A minibinder against a Mitsuaria nucleotidyl transferase domain

The starting design was a helical minibinder of 72 residues, modelled against a polymerase nucleotidyl transferase domain-containing protein from Mitsuaria sp. 7. Its second helix lay across the target, with the first helix and the C-terminal loop adding contacts. All structures and outcomes described here were predicted by computer, and no binding was measured.

Target sequence: MAWKVFRHAYAQPGRRSALIAELERLIDVLAPVAVVESLLVGGSFLDGRVRAPKDIDCGVFYRAVAGDAAPSGGLAAALGEAVRVARPRGVDARLVPVDAGAEVLIRMSAFLTNLYLAERPAAAGAGRGLLLVSMTREG

Starting binder sequence: MPITLEQLKELLGRLKNPALAVFLNDFYDFVGSPEALAELERKIKAAKDGEEADRVFKEVMRKHYPEYPVPR

In silico complex, binder last:
């Protein structure tokens, strides 16, 4: 699902639109150092029986702006701070580097998939525990 | 939790591999027990260099959370 379609699906004023606005704020804060390419959304945010979810659970798949050129913890500290600031605003973001090797990407994707499916019982039997959102700015 | 954000920033700076620093942040925020975090703080601060810091981080993570997707 494209980012613009995702935002439109939850455009009605309410808790979900507020959480999406805070998620967008996180993406903007990350942009100078980390380009967000996709999101794996899970948890009660996707549960139609939950009227006002407390938070939005998402894997945030990113590519470093300067690649893996940072030899110190400066990039990691900035990424961690951004996530920690977003958390009390209702954004439970788990960062996944897409440019740190295929093993990292595969293992973290599998871990988050299992985590988010475990957090969301199949209340309607629809099997809608996950949503992949693509950050396509052009369209 | 006995580890402060300032102590975490110091630990992040000791790791050689920036990908491991991402996992340390995630562990601190979402996964880590007080016992595992205290062990990480002791062992990473005691490491002689970044290569040893990376190695001890992986060892502690595999000991406490073998299912967590730390790079090998």
């Amino acid at each position: 699902m494209a980012w613009k379609v995702f935002r439109h699906a939850y455009a009605q004023p309410g808790r979900r639109s507020a959480l999406i606005a805070e998620l967008e704020r996180l993406i903007d804060v990350l942009a100078p150092v980390a380009v967000v390419e996709s999101l794996l959304v899970g948890g009660s945010f996707l549960d139609g029986r939950v009227r006002a979810p407390k938070d939005i659970d998402c894997g945030v798949f990113y590519r470093a702006v300067a690649g893996d050129a940072a030899p110190s913890g400066g990039l990691a500290a900035a990424l961690g701070e951004a996530v920690r600031v977003a958390r009390p605003r209702g954004v439970d973001a788990r960062l996944v580097p897409v440019d740190a090797g295929a093993e990292v990407l595969i293992r973290m994707s599998a871990f988050l998939t299992n985590l988010y499916l475990a957090e969301r019982p199949a209340a309607a039997g629809a099997g809608r525990g996950l949503l992949l959102v693509s950050m396509t700015r052009e369209g | 939790m006995p580890i402060t954000l300032e102590q975490l920033k110091e630990l992040l700076g000791r790791l050689k591999n920036p990908a491991l620093a991402v996992f340390l942040n995630d562990f601190y925020d979402f996964v880590g027990s007080p016992e595992a975090l205290a062990e990480l703080e002791r062992k990473i601060k005691a490491a002689k260099d970044g290569e040893e810091a990376d190695r001890v981080f992986k060892e502690v993570m595999r000991k406490h959370y073998p299912e967590y997707p730390v790079p090998r």

On the binder's second helix, Asn25, Asp26, Asp29 and Phe30 faced a positively charged patch formed by target Arg84, Arg87 and Arg94, while Phe23 rested on target Val104. From the first helix, Leu5 reached target Arg84 and Leu12 covered target Ala76 and Ala77. The binder's tail lay over target Val104, Arg107, Met108 and Phe111. Each step mutated the best design so far, called the baseline, and was judged against it.

Step 1 was P69A, in the tail, where the proline lay against target Arg107, Met108 and Phe111. The variant was a far poorer predicted binder and was dropped. It had no reliable placement on the target. With the tail in this arrangement, the proline ring probably supplied both nonpolar surface and backbone stiffness, and alanine offers less of each.

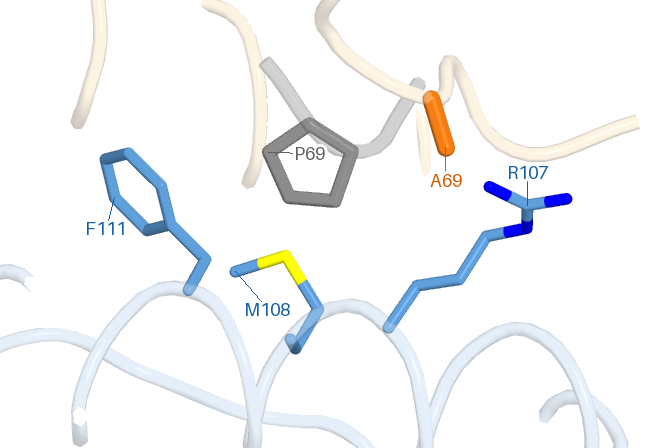
P69A beside target Arg107, Met108 and Phe111, with the old side chain in gray, the new one in orange and target residues in blue. Throughout, dashed lines are the polar contacts of just the one model drawn; the text counts only contacts that most of the models share.

Step 2 combined A21L, N25L and P69W. On the second helix, Ala21 grazed target Ala76, while Asn25 hydrogen-bonded to that residue's backbone and to target Arg84. Binder Pro69 had the contacts just described. A much poorer predicted binder resulted, and the baseline stood. No dependable pose emerged. Leucine cannot make asparagine's side-chain hydrogen bonds, and tryptophan may have crowded the tail, but these effects could not be separated.

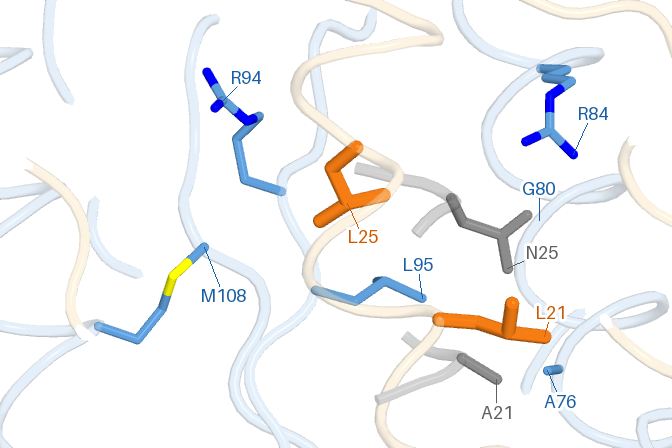
N25L and A21L laid onto the earlier pose, with target Ala76, Gly80, Arg84 and Arg94 among the residues shown.

Step 3 made L5A, K9T and P18A. Binder Leu5 leaned on target Arg84, Lys9 on the same helix brushed target Ala77, and Pro18 on the second helix had no consistent partner. This too was a far poorer predicted binder, discarded without a clear pose. Trimming the leucine or removing the proline might have loosened the binder's helices.

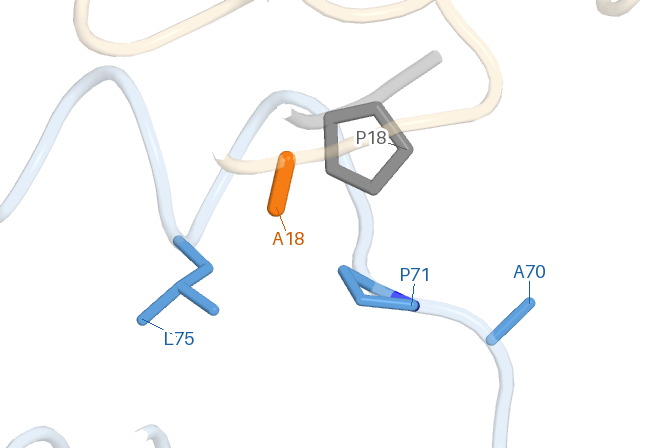
Binder mutation P18A near target Ala70, Pro71 and Leu75.

Step 4 tested F30N on the second helix, where the phenylalanine ring lay across target Arg87, Asp92, Ala93 and Arg94. The result was a better predicted binder, which became the baseline. Asn30 kept contact with target Arg94 and formed a hydrogen bond to target Arg87. This charged surface apparently suited a small amide, able to accept a hydrogen bond from arginine, more than a broad aromatic ring.

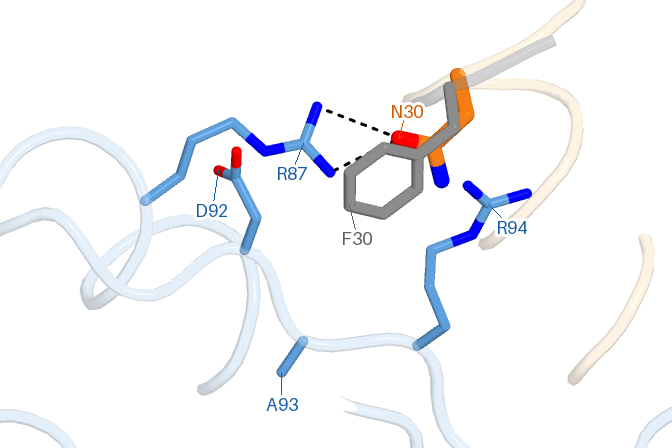
F30N with target Arg87, Asp92, Ala93 and Arg94.

Step 5 lengthened the neighbouring side chain with D29E. Asp29 lay against target Arg84 in a salt bridge, and its backbone hydrogen-bonded to target Arg87. The mutant was a poorer predicted binder, so aspartate stayed. Glu29 preserved all of those contacts, but binder Asn25 lost its hydrogen bond to Arg84. The extra methylene may have displaced an arginine that both binder residues shared.

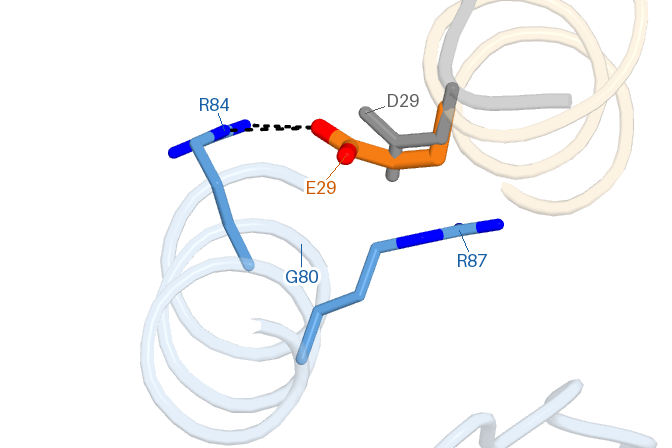
D29E with target Gly80, Arg84 and Arg87.

Step 6 returned to the tail with Y68H, replacing a tyrosine that rested on target Phe111. It gave a much poorer predicted binder and was not kept. The model could not settle on a pose. The smaller, more polar histidine presumably could not stand in for tyrosine while the rest of the tail was unchanged.

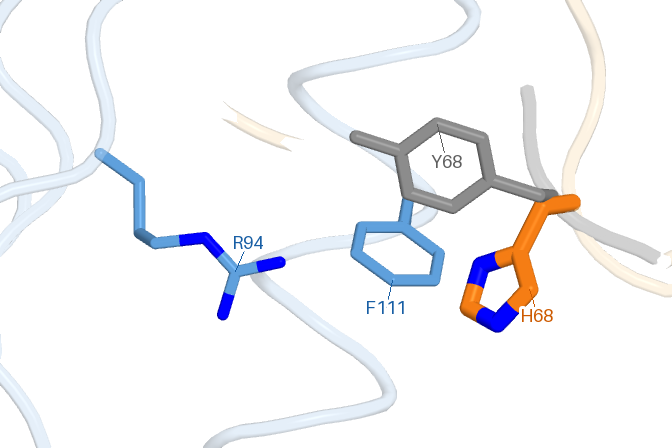
Y68H laid onto the earlier pose, with target Arg94 and Phe111.

Step 7, N30D, put a negative charge on the residue that hydrogen-bonded to target Arg87 and touched target Arg94. The variant proved a far poorer predicted binder, and Asn30 remained. An acid might seem well suited to arginines, and there was no trustworthy pose to explain the result. One possibility is repulsion from the binder's own Asp26 and Asp29, close by on the helix.

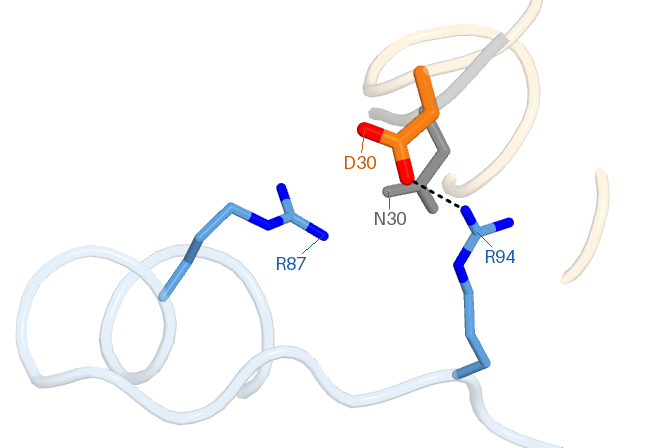
N30D with target Arg87 and Arg94.

Step 8 brought together L8D, V22G and Y28M. Binder Leu8, on the first helix, and Tyr28, on the second, only skimmed target Arg84, while binder Val22 sat against target Leu95. The combination was rejected as a much poorer predicted binder, and its position on the target was uncertain. Glycine removes packing surface and tends to destabilize helices, and exchanging leucine for a charge could also have disturbed the fold.

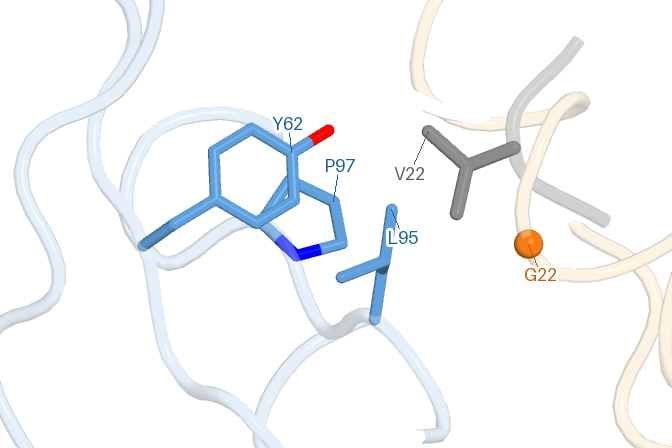
V22G with target Tyr62, Leu95 and Pro97.

Step 9 introduced L12Q, F23M and K58R. Leu12 covered target Ala76 and Ala77, Phe23 lay on target Val104 and Met108, and Lys58, on the binder's fourth helix, made no lasting contact. This was a better predicted binder, and all three mutations were carried forward. Gln12 still met target Ala76, Met23 still met target Met108, and Arg58 remained free.

Elsewhere, binder Lys9 gained packing on target Ala77 and binder Asn25 on target Gly80. Binder Val22 moved from target Leu95 to Ala76, and binder Asp26 eased away from target Arg94. More flexible side chains may have let the helices resettle, although no single mutation could be credited.

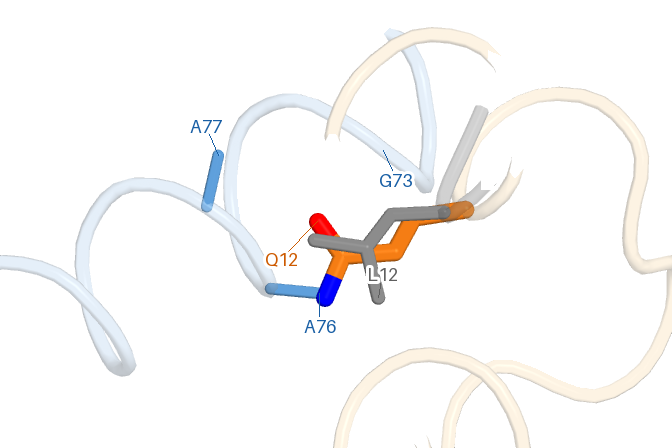
L12Q with target Gly73, Ala76 and Ala77.

Step 10 consisted of G13S, V22P and D29M. On the first helix, Gly13 just reached target Gly73. On the second, Val22 rested on target Ala76 and Asp29 paired with target Arg84. The outcome was a far poorer predicted binder with no credible pose, leaving the baseline unchanged. Proline within a helix breaks backbone hydrogen bonding, and methionine cannot form a salt bridge, so either could have been responsible.

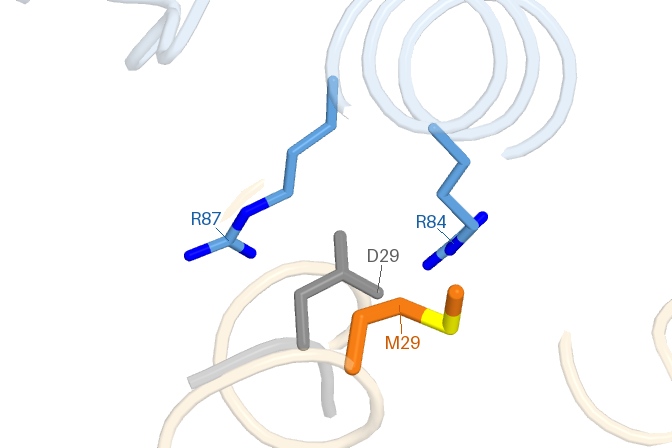
D29M laid onto the earlier pose, with target Arg84 and Arg87.

Step 11 applied D26E, D49S and V70F. Asp26 lightly touched target Arg94 and Met108, Asp49 sat in a binder loop with no regular target contact, and the backbone of Val70 hydrogen-bonded to target Arg107. Together they made a much poorer predicted binder and were set aside. Glu26 packed against Arg94 and formed a salt bridge, but Phe70 hardly reached Arg107, and binder Met23 and Tyr68 both came off target Met108. The new charge pair seemingly did not make up for those losses.

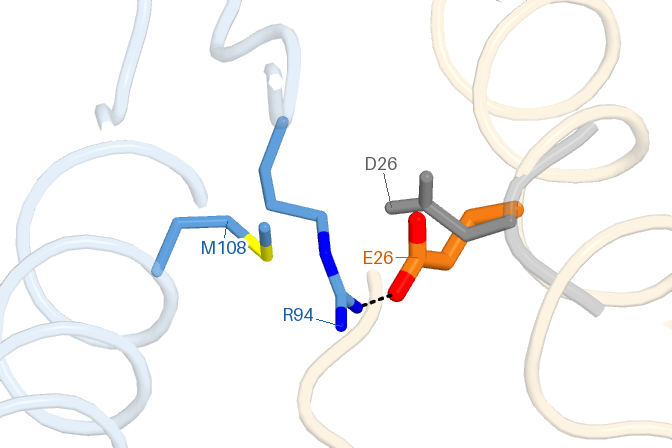
D26E with target Arg94 and Met108.

Step 12 joined P2K to Y68H and P69A. Pro2, near the binder's N-terminus, had no stable contact. Tyr68 and Pro69 both lay on target Met108 and Phe111, with the proline also on target Arg107. The triple mutant was a better predicted binder and took over as the baseline.

The pose shifted, leaving His68 and Ala69 only brushing target Asn114. Binder Ala19 now packed against target Pro97 and Ala100, and binder Val22 against target Tyr62. Leu5 lost its packing on target Arg84, and Val70 its hydrogen bond to target Arg107. Each tail mutation had fared badly alone on an earlier baseline. Changing both may have freed the binder to sit differently, though Lys2 or the mutations adopted in between could also have mattered.

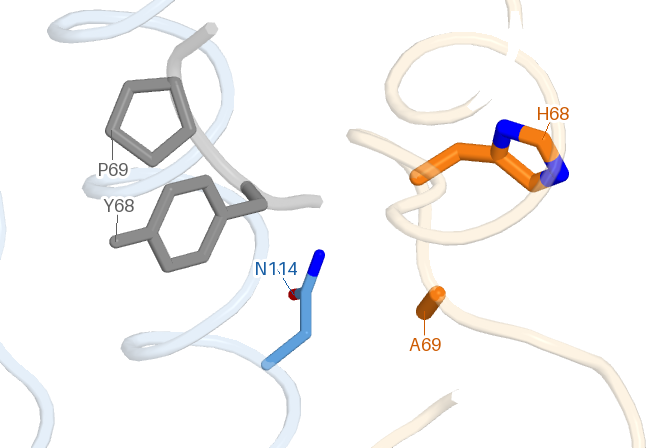
P69A and Y68H near target Asn114, with the old binder laid onto the new pose.

Step 13 made M23Q, R58F and E67D. In the shifted pose, Met23 lay against target Pro97 and Met108, and Arg58 hydrogen-bonded to the backbone of target Ala100. In the tail, Glu67 formed a salt bridge with target Arg107 and a backbone hydrogen bond to target Asn114. The variant was a far poorer predicted binder and went no further. It could not be placed reliably. Any of the changes might have contributed, since glutamine brings polarity to a nonpolar patch, phenylalanine lacks arginine's hydrogen-bond donors, and aspartate has a shorter reach.

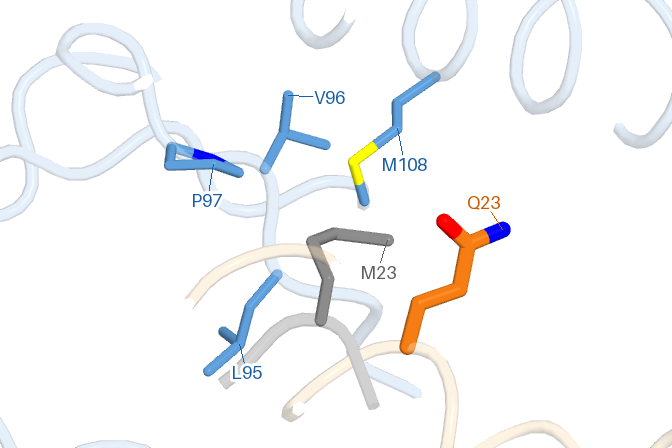
M23Q with target Leu95, Val96, Pro97 and Met108.

Step 14 tried R58K, E67D and A69P, restoring two starting residues. Binder Arg58 and Glu67 held the bonds just described, and Ala69 was in glancing contact with target Asn114. The baseline survived, as this was a much poorer predicted binder. Pro69 returned to target Arg107, Met108 and Phe111, but Lys58 had no steady partner and Asp67 only grazed target Phe111. Binder Leu5 and Leu15 picked up contacts with target Arg84 and Ser72, respectively, while binder Ala19 and Val22 lost the packing gained in step 12. The pattern suggested a slide back toward the earlier pose.

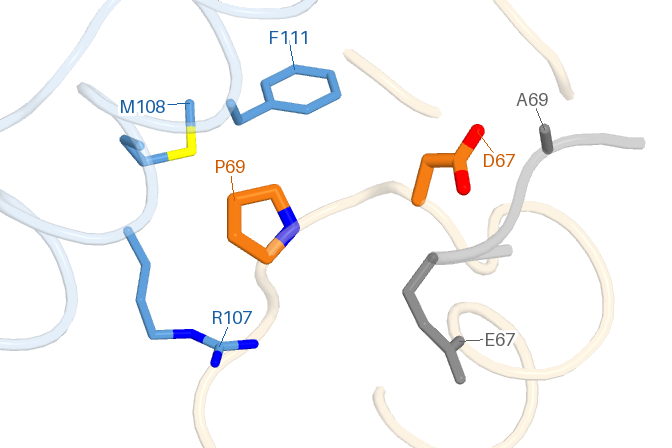
A69P and E67D with target Arg107, Met108 and Phe111, the old binder laid onto the new pose.

Step 15 combined L5S, K9I and D26Y. Leu5 now scarcely met target Arg84, Lys9 lay along target Gly73 and Ala77, and Asp26 was salt-bridged to target Arg94. A far poorer predicted binder emerged, lacking a convincing pose, and none of the mutations was retained. Removing the acid opposite Arg94 was a plausible cause, but the first-helix changes could have shared the blame.

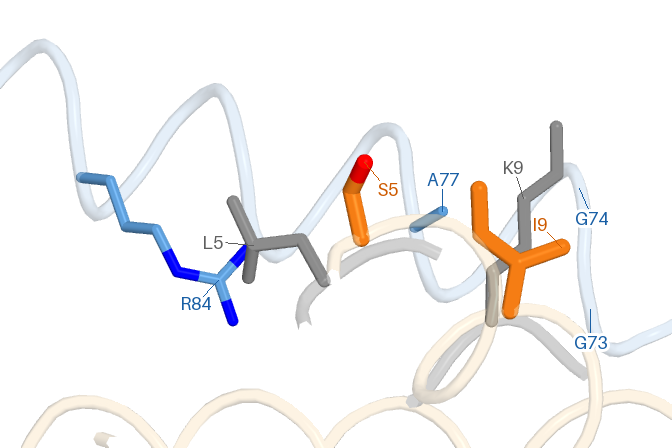
K9I and L5S laid onto the earlier pose, with target Gly73, Gly74, Ala77 and Arg84.

Step 16 was L15T, in the loop between the first two helices, where leucine had no persistent target contact. The mutant was a much poorer predicted binder, so leucine stayed. The backbone of Thr15 hydrogen-bonded to target Ser72, binder Leu5 regained target Arg84, and binder Ala19 and Pro71 met target Val104. However, Ala19 left target Pro97 and Ala100, and Val22 left target Tyr62. Leu15 may have supported the pose indirectly by shaping the binder itself.

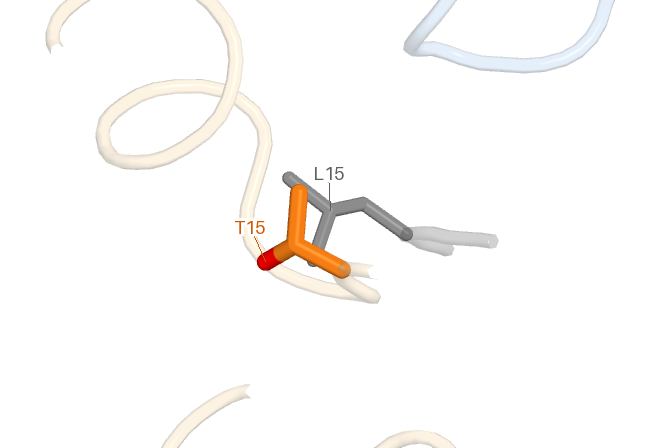
L15T, with no target residue close enough to be drawn.

Step 17 changed the next loop residue with K16H, where the lysine made marginal contact with target Ser72. It was about as good a predicted binder as the baseline, which was kept. His16 had no regular contact, while binder Gln12 gained a backbone hydrogen bond to Ser72. The lysine appeared to contribute little that histidine could not match.

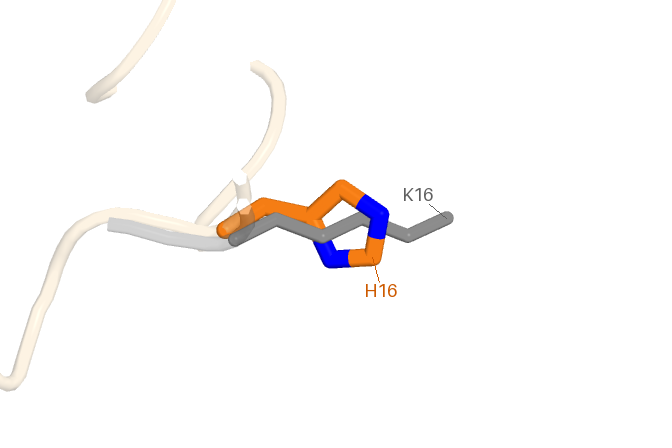
K16H, with no target residue within drawing distance.

Step 18 comprised K16Y, A21M and D29T. Binder Lys16 and Ala21 both skimmed target Ser72, Ala21 also brushed target Ala76, and Asp29 held its salt bridge to target Arg84. This set yielded a far poorer predicted binder and was discarded. The pose was unresolved. Threonine's lack of charge, or the added bulk at the other two sites, might have been the cause.

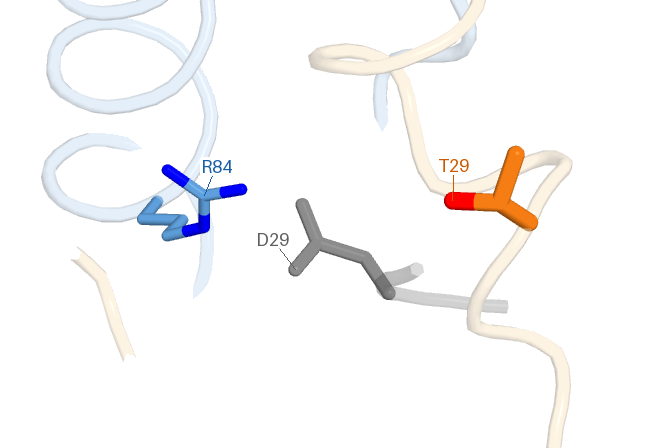
D29T laid onto the earlier pose, with target Arg84.

Step 19 made K9Q, M23E and A69V. Lys9 rested on target Gly73 and Ala77, Met23 on target Pro97 and Met108, and Ala69 just reached target Asn114. Again the variant was a much poorer predicted binder, and it was not adopted. No secure pose was found. A charged glutamate facing nonpolar residues was a reasonable suspect, although it was not tested alone.

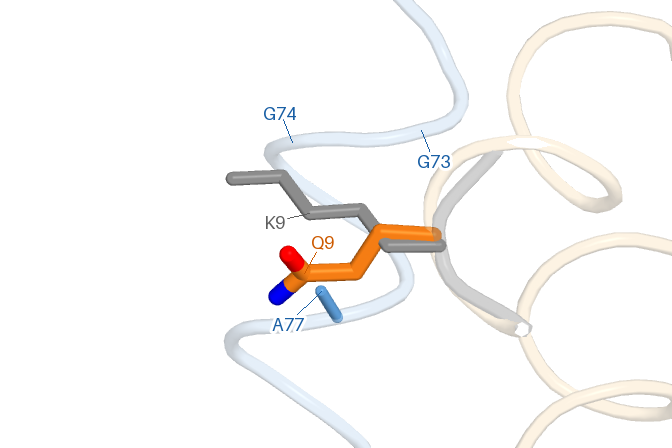
K9Q laid onto the earlier pose, with target Gly73, Gly74 and Ala77.

The best design overall came from step 12. It carried P2K, L12Q, F23M, F30N, K58R, Y68H and P69A, and was a far better predicted binder than the start, with a confidently modelled interface.

Final binder sequence: MKITLEQLKELQGRLKNPALAVMLNDFYDNVGSPEALAELERKIKAAKDGEEADRVFREVMRKHYPEHAVPR

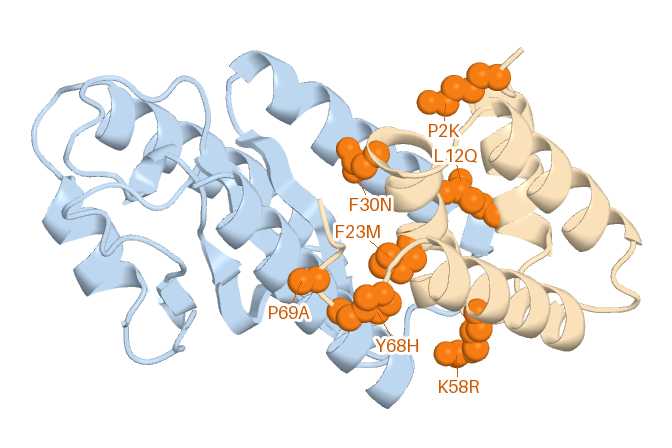
The whole final complex, with the target in pale blue, the binder in pale orange and side chains that differ from the start as orange spheres.

The predictions favored a second helix that met the target's arginines with short polar side chains. Binder Asp26 paired with target Arg94, Asp29 paired with target Arg84, and Asn25 hydrogen-bonded to both Arg84 and the backbone of target Ala76. Opposite target Arg87, neutral Asn30 was preferred to either phenylalanine or aspartate. Earlier on that helix, the favored side chains were nonpolar: Ala19 on target Pro97 and Ala100, Val22 among target Tyr62, Ala76, Leu79 and Leu95, and Met23 on target Pro97 and Met108.

Around this centre, binder Lys9 and Gln12 covered the target's small Gly73, Ala76 and Ala77. Binder Met61, Tyr65 and Pro66 together supplied nonpolar surface for target Val104, Met108 and Phe111, while binder Arg58, Arg62 and Glu67 made polar links to target Ala100, Glu103 and Arg107, respectively. These roles rested mainly on modelled contacts, since none of those positions was mutated alone.

Single mutations indicated that the predictions disfavored a longer acid at binder position 29, an extra acid at 30 and threonine in place of Leu15. Grouped mutations argued, less firmly, against glycine or proline at 22, polar residues at 23 and loss of the acid at 26 or 29. In the tail, the predictions favored His68 and Ala69 only when they arrived together in a shifted pose, so those positions were best judged jointly and in context.